Client: A phenylalanine flanked by lysines marks this site on staphylococcal superantigen-like 10, from Staphylococcus aureus.

The target sequence is KQNQKSVNKHDKEALYRYYTGKTMEMKNISALKHGKNNLRFKFRGIKIQVLLPGNDKSKFQQRSYEGLDVFFVQEKRDKHDIFYTVGGVIQNNKTSGVVSAPILNISKEKGEDAFVKGYPYYIKKEKITLKELDYKLRKHLIEKYGLYKTISKDGRVKISLKDGSFYNLDLRSKLKFKYMGEVIESKQIKDIEVNLK

The starting 76-residue minibinder is SFEETIDRFLESYLPEFEREARERGESPDYANMSEEELYDIALDAFIDFAEENDDADFDLLDRFYKQFLKNVKKRM

This is the structural model for those sequences.
Amino acid sequence: KQNQKSVNKHDKEALYRYYTGKTMEMKNISALKHGKNNLRFKFRGIKIQVLLPGNDKSKFQQRSYEGLDVFFVQEKRDKHDIFYTVGGVIQNNKTSGVVSAPILNISKEKGEDAFVKGYPYYIKKEKITLKELDYKLRKHLIEKYGLYKTISKDGRVKISLKDGSFYNLDLRSKLKFKYMGEVIESKQIKDIEVNLK
Amino acid sequence: SFEETIDRFLESYLPEFEREARERGESPDYANMSEEELYDIALDAFIDFAEENDDADFDLLDRFYKQFLKNVKKRM
């Protein structure tokens, strides 16, 4: 955590820009292994390179893959027009009719505008990466509740699974790269708790 | 400094990368690598660096790559 000045501190404006940026949901992608821990493919004439974090490194050891679903968030476009993203890859996510509807509970406990809301959060994929879930949840919070606009970045999200395990997301920073390859079975999500400040 | 943190990371990373390459029957020859080859190696290193240092910001990639090239030059 050395040199934490500009690197680990994401101001409200930077987080807003990241979580409202351009995304793509790519389905049935064929990709080639590129370098040690990357995948590369073309999508609609755009060359895309996926950096494989965490557990993705061990999952993607073969030379080529078919049937990939990729949740693309642009991290960088280089001078050769290669677009980079991190994780967000699921292989053989074939069941499209599976719906999970965990309750999304959102609370803000401080100020004159305190509130509590609860409603189903529909997930229309059998599997979802933590990257995609994090991104879509924060975008929802930005659009509906003013996260990173009228509400501070001081908040958290807890995604609870039916087996008693959970993921904690710190809204003060972007999702860490090492978690962007985490894959969750959508039916195993019990509920999602959001605490805004 | 941030650059000192990168240098310490690369001091352990590059010998391991080279050892792994030799296990595959390769011999890393940085002086004869293209810019694209070096960049791909740097991208792999960057992800591992970011995972160890909990930093996920691609804004750092250019600074990381500068230090990567300096460290690779020492091994030529």

Consultant: That is the target's F177, which joins L51, Y84 and V86 in a hydrophobic patch facing the binder's second and third helices. None of these binders has been made or tested; structures and outcomes alike are predictions. Changed residues are always the binder's, and the partners they touch are the target's.

Client: The first step is L43Y, in helix 2, where leucine rests against Y84. Is the variant expected to bind less well than the start?

Consultant: Yes, weaker binding is predicted. Tyrosine keeps that contact and adds a hydrogen bond to Y84, but the binder shifts and loses some packing against L51, P53 and F177. The ring is probably too bulky here.

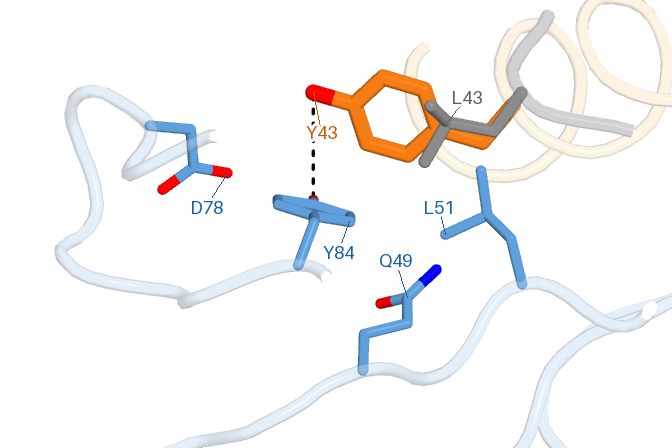
L43Y near Q49, L51 and Y84, with the old side chain gray, the new one orange and target residues blue. Here and below, any dashes link polar atoms that lie close in one sampled model; only those that persist from model to model count as bonds in the text.

Client: S1 has no steady partner. In helix 2, E35 pairs with K79, while E51 pairs with K57, hydrogen-bonds to the G54 backbone and touches P53 and K178. Is S1Q+E35W+E51F predicted to be a stronger binder?

Consultant: No, it's predicted to be weaker. Q1 stays free, W35 meets K79 and H80, and F51 lies against G54 and K178 in a shifted pose. Giving up the salt bridges to K79 and K57 may cost more than the rings return.

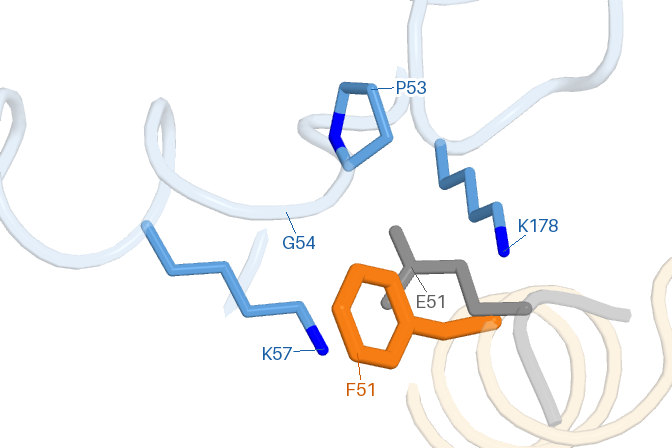
E51F beside target P53, G54, K57 and K178.

Client: E18, in helix 1, makes no lasting contact, E35 pairs with K79, and I47, in helix 2, nestles among L51, P53, V86 and F177. Tell me if E18A+E35D+I47A compromises predicted binding.

Consultant: No, predicted binding is intact. D35 keeps the salt bridge, and the binder shifts so that A47 touches N37 and its backbone bonds to K57. New polar contacts may offset the lost packing. The start remains the incumbent, the design to beat.

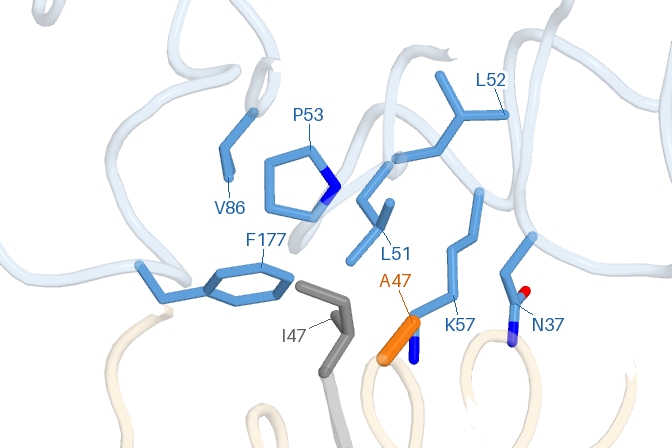
I47A among target N37, L51, K57 and F177.

Client: E20, in helix 1, pairs with K36, F46 grazes F177, and loop residue A56 rests on it. With E20Y+F46V+A56I, should we expect improvement?

Consultant: No, expect a decline. Y20 touches K36 without a complementary charge, V46 only brushes L51, and I56 leaves F177 for a glancing contact with N8. The lost salt bridge and looser cover of F177 could both contribute.

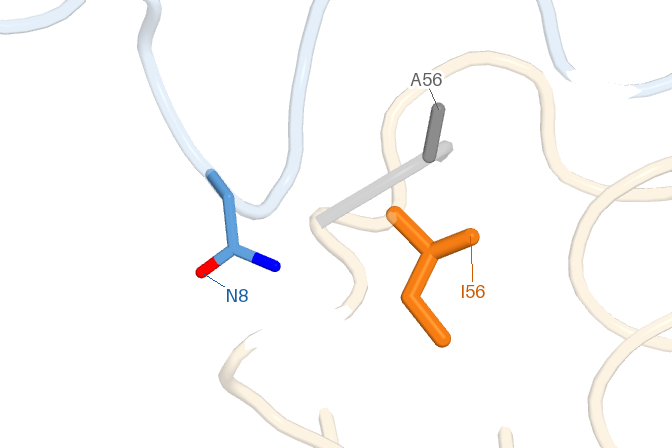
A56I near target N8, with the old binder laid onto the new pose.

Client: I47 sits in the hydrophobic patch, D48 pairs with K57, and loop residue D55 touches V7. Is I47W+D48E+D55S expected to bind less well than the incumbent?

Consultant: Yes, far weaker binding is predicted. No reliable arrangement emerges, so there are no new contacts to read. Tryptophan may overcrowd the patch, but its effect isn't isolated.

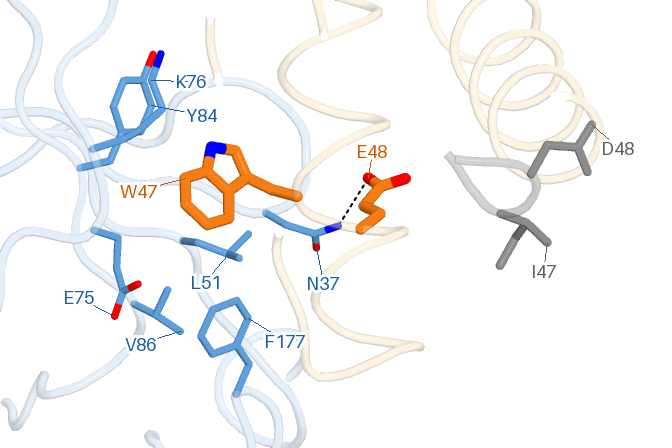
I47W+D48E near target N37, L51, V86 and F177, with the old binder laid onto the new pose.

Client: Alongside I47 in that patch, A50 touches F177, and F58, in helix 3, spans L51, E75, K76, V86 and F177. Is I47T+A50L+F58L predicted to be a stronger binder?

Consultant: Yes, it's predicted to be stronger and becomes the incumbent. In a shifted pose, T47 meets N37 and F177, L50 covers F177, and L58 trades F177 for Y84. Redistributing bulk plausibly improves the fit, with threonine suiting the patch's polar edge, though no single change can take the credit.

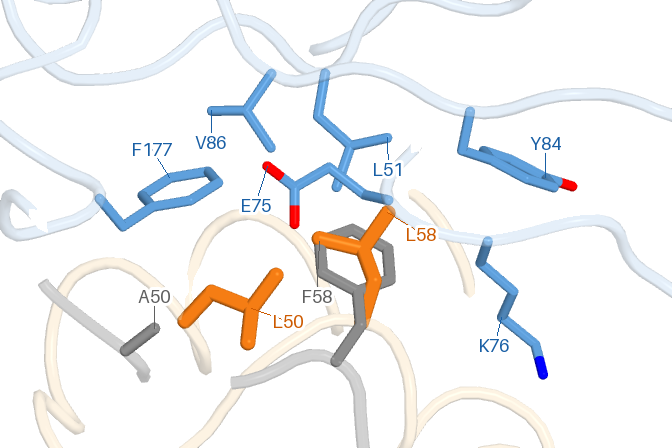
F58L+A50L with target L51, Y84, V86 and F177.

Client: Now Y39, in helix 2, hydrogen-bonds to D78, T47 touches N37 and F177, and loop residue D57 skims K174. Tell me if Y39W+T47H+D57E compromises modelled binding.

Consultant: No, modelled binding is intact. W39 bonds to Y84, H47 bonds to the L52 backbone, and E57 reaches H10 and pairs with K174. Packing lost elsewhere, against H34, G35 and Y84, may cancel those gains.

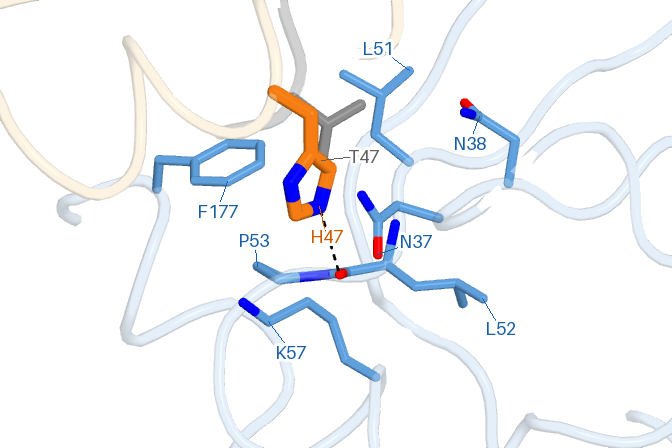
T47H among target N37, L51, L52, K57 and F177.

Client: D44, in helix 2, hydrogen-bonds to the backbone of K36 and N37, L50 covers F177, and L58 lies against L51, Y84 and V86. Should we expect D44K+L50W+L58G to improve the binder?

Consultant: No, expect no meaningful change. The binder docks differently, with K44 on F177, W50 against K76, D78 and Y84, and the G58 backbone bonded to Y84. That says little about tolerance within the incumbent's pose.

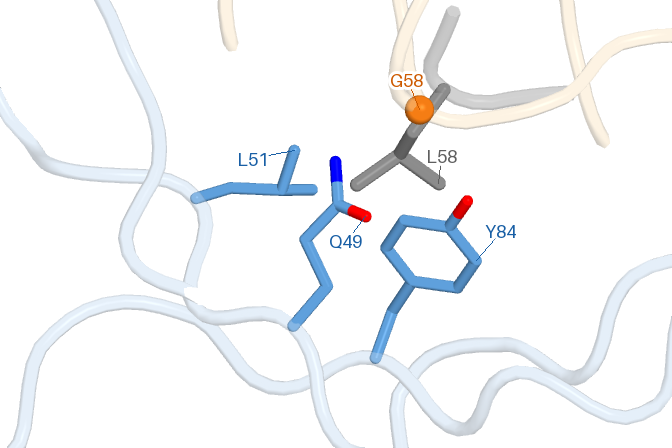
L58G near target Q49, L51 and Y84, with the old binder laid onto the new pose.

Client: T47 touches N37 and F177, D48 pairs with K57, and L61, in helix 3, leans on K76 and Y84. Would T47L+D48H+L61D be expected to bind less well than the incumbent?

Consultant: Yes, weaker binding is predicted. The binder adopts another pose, with L47 on L51 and F177, H48 at Q4, and D61 bonded to K36, N37 and N38. Removing a salt bridge and charging a packing position may disfavor the earlier fit.

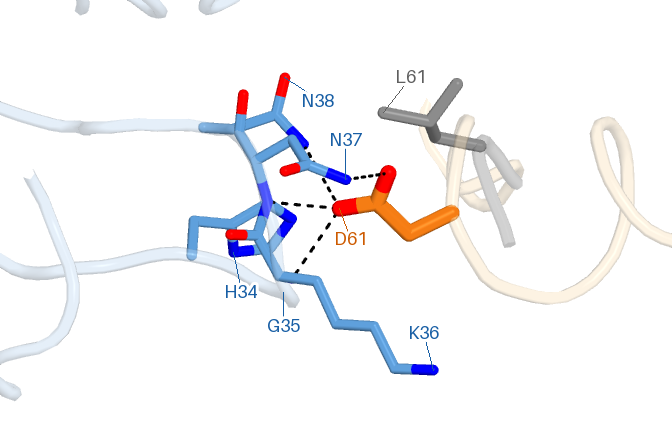
L61D near target K36, N37 and N38, with the old binder laid onto the new pose.

Client: D44 holds the backbone of K36 and N37, F46 brushes L51, and D55 now lacks a steady partner. Is D44L+F46V+D55Q predicted to be a stronger binder?

Consultant: No, it's predicted to be far weaker and cannot be placed with confidence. Leucine's side chain cannot accept hydrogen bonds as aspartate's does, which is one possible cause. Shrinking F46 could also unsettle the binder's own fold.

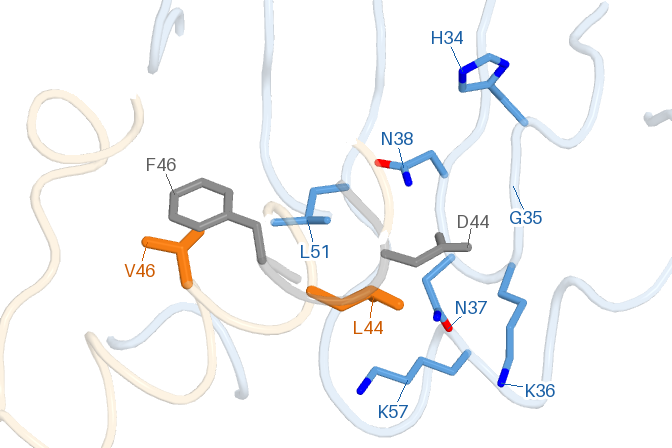
D44L+F46V with target G35, K36, N37 and L51.

Client: L43 rests on Y84, and L61 on K76 and Y84. E51 pairs with K57, bonds to G54 and touches F177 and K178. Tell me if L43I+E51Q+L61A compromises predicted binding.

Consultant: It doesn't; it strengthens predicted binding, and these changes carry forward. I43 reaches L51 as well as Y84, Q51 keeps G54 and F177 without the salt bridge, and A61 retains K76. Binder Y39 also settles onto Y84, and T47 bonds to N38. Together the changes may seat helix 2 more snugly.

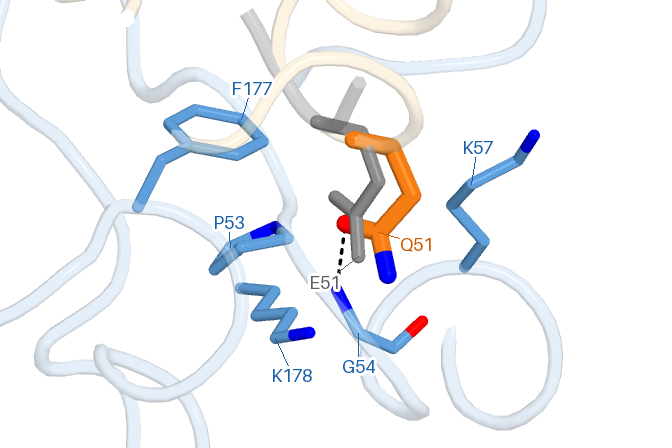
E51Q beside target G54, K57, F177 and K178.

Client: F2, in helix 1, and R63 and K66, in helix 3, have no regular target contact. With F2L+R63E+K66D, should we expect improvement?

Consultant: No, expect no meaningful change. E63 pairs with K5, while L2 and D66 stay free. Binder D40 loses H34, perhaps offsetting the gain, so extra negative charge doesn't automatically help.

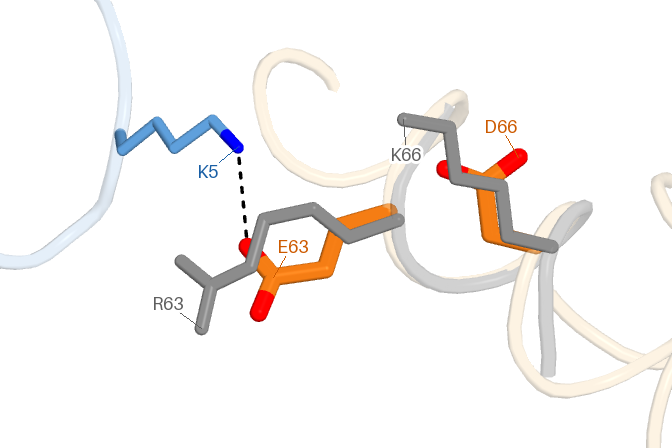
R63E+K66D with target K5.

Client: D40, in helix 2, bonds to H34 and pairs with R40, loop residue D54 pairs with K178, and L58 contacts L51, E75 and V86. Is D40H+D54Q+L58N expected to bind less well?

Consultant: Yes, much weaker binding is predicted, with no dependable pose. Removing acids that face basic partners while putting a polar amide against the hydrophobic patch probably does the damage, in unknown shares.

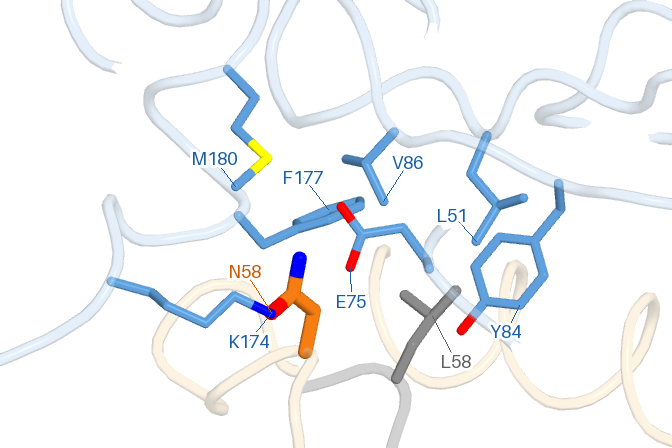
L58N among target L51, E75, Y84 and V86.

Client: M76, at the binder's C-terminus, has no steady partner. Is M76Q predicted to be a stronger binder?

Consultant: No, it's predicted to bind about as well. Glutamine also stays clear of the target, which probably explains the indifference, although some contacts elsewhere come and go.

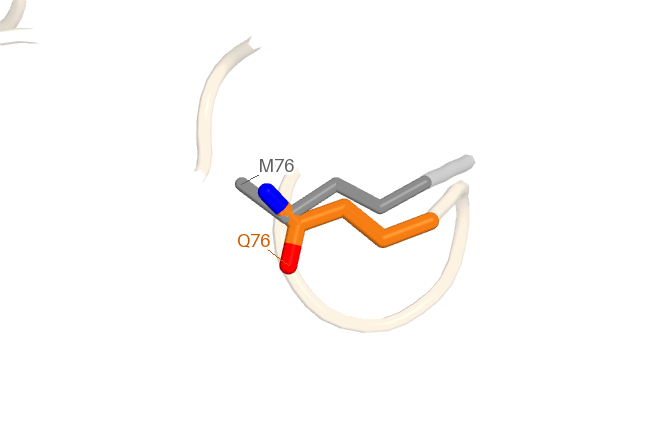
M76Q, with no target residue close enough to draw.

Client: L60, in helix 3, also makes no lasting target contact. Tell me if L60D compromises modelled binding.

Consultant: It doesn't; predicted binding strengthens slightly, making this the incumbent. D60 forms a salt bridge with K9, while binder E20 loses its own with K36. An acid within reach of a lysine plausibly accounts for the small net gain.

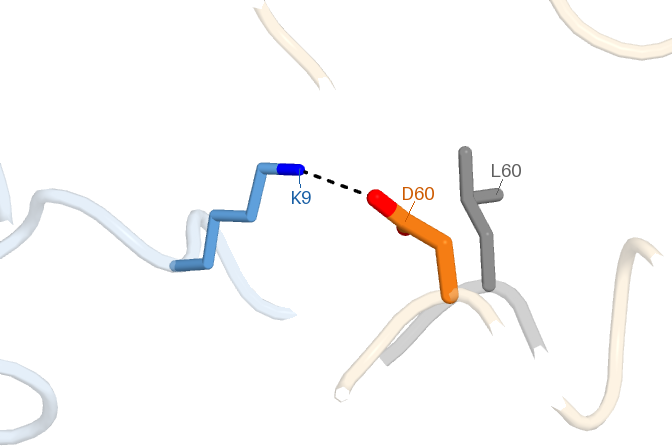
L60D beside target K9.

Client: E35 pairs with K79 and touches H80, D40 holds H34 and R40, and D48 engages K36, N37 and K57. Should we expect E35D+D40E+D48I to improve the binder?

Consultant: No, expect no meaningful change. D35 bonds to H80, E40 keeps only R40, and I48 scarcely reaches N37. Binder E20 regains K36, but the contacts don't fully explain why the losses cost so little.

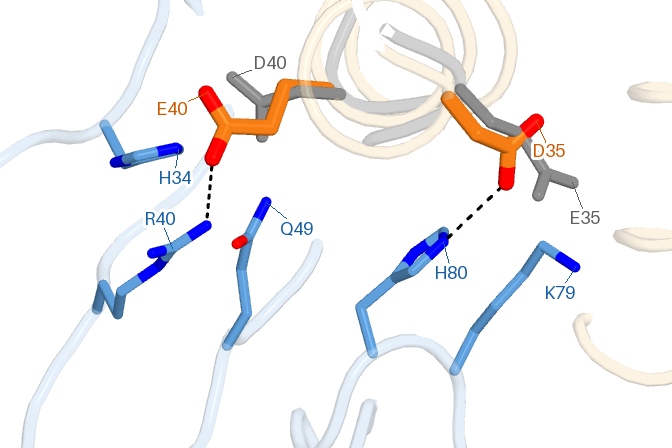
D40E+E35D with target H34, R40, K79 and H80.

Client: Take E35D alone, where glutamate meets K79 and H80. Would it be expected to bind less well than the incumbent?

Consultant: No, comparable binding is predicted. Aspartate lets go of H80 but still pairs with K79, suggesting that either acid's length serves here.

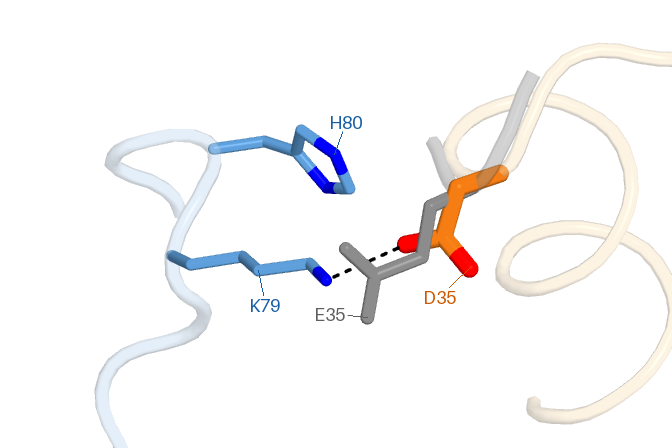
E35D beside target K79 and H80.

Client: Which design comes out best overall?

Consultant: The one combining I47T+A50L+F58L, L43I+E51Q+L61A and L60D. It is predicted to bind far better than the start, with a confidently modelled interface.

Its sequence is SFEETIDRFLESYLPEFEREARERGESPDYANMSEEELYDIAIDAFTDFLQENDDADLDDADRFYKQFLKNVKKRM

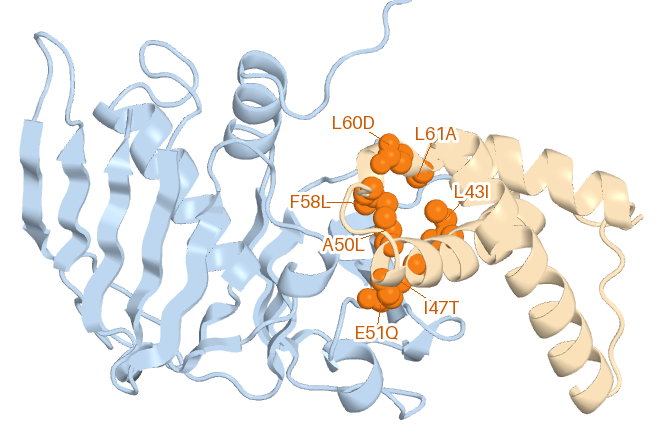
The whole final complex, with the target pale blue, the binder pale orange and side chains that differ from the start as orange spheres.

Client: What does this target want from a binder?

Consultant: The predictions favor medium-sized aliphatic side chains on the hydrophobic patch: binder I43 against L51 and Y84, L50 against F177, and L58 against Y84 and V86, with a small A61 alongside. At the edge, the binder's neutral, polar T47 and Q51 hydrogen-bond to N38 and to the backbone of L52 and G54, respectively.

Around that center, they favor well-placed acids: binder D44 on the backbone of K36 and N37, D40 at H34 and R40, D54 at K178, and D60 at K9. Either acid serves at binder position 35, while the charge at 48 appears dispensable in at least one combination.

They disfavor tyrosine at binder position 43. The steepest predicted declines come with tryptophan at 47, leucine at 44, or asparagine at 58 together with the loss of the acids at 40 and 54. Those changes all come in groups, so the warnings apply most firmly to the combinations.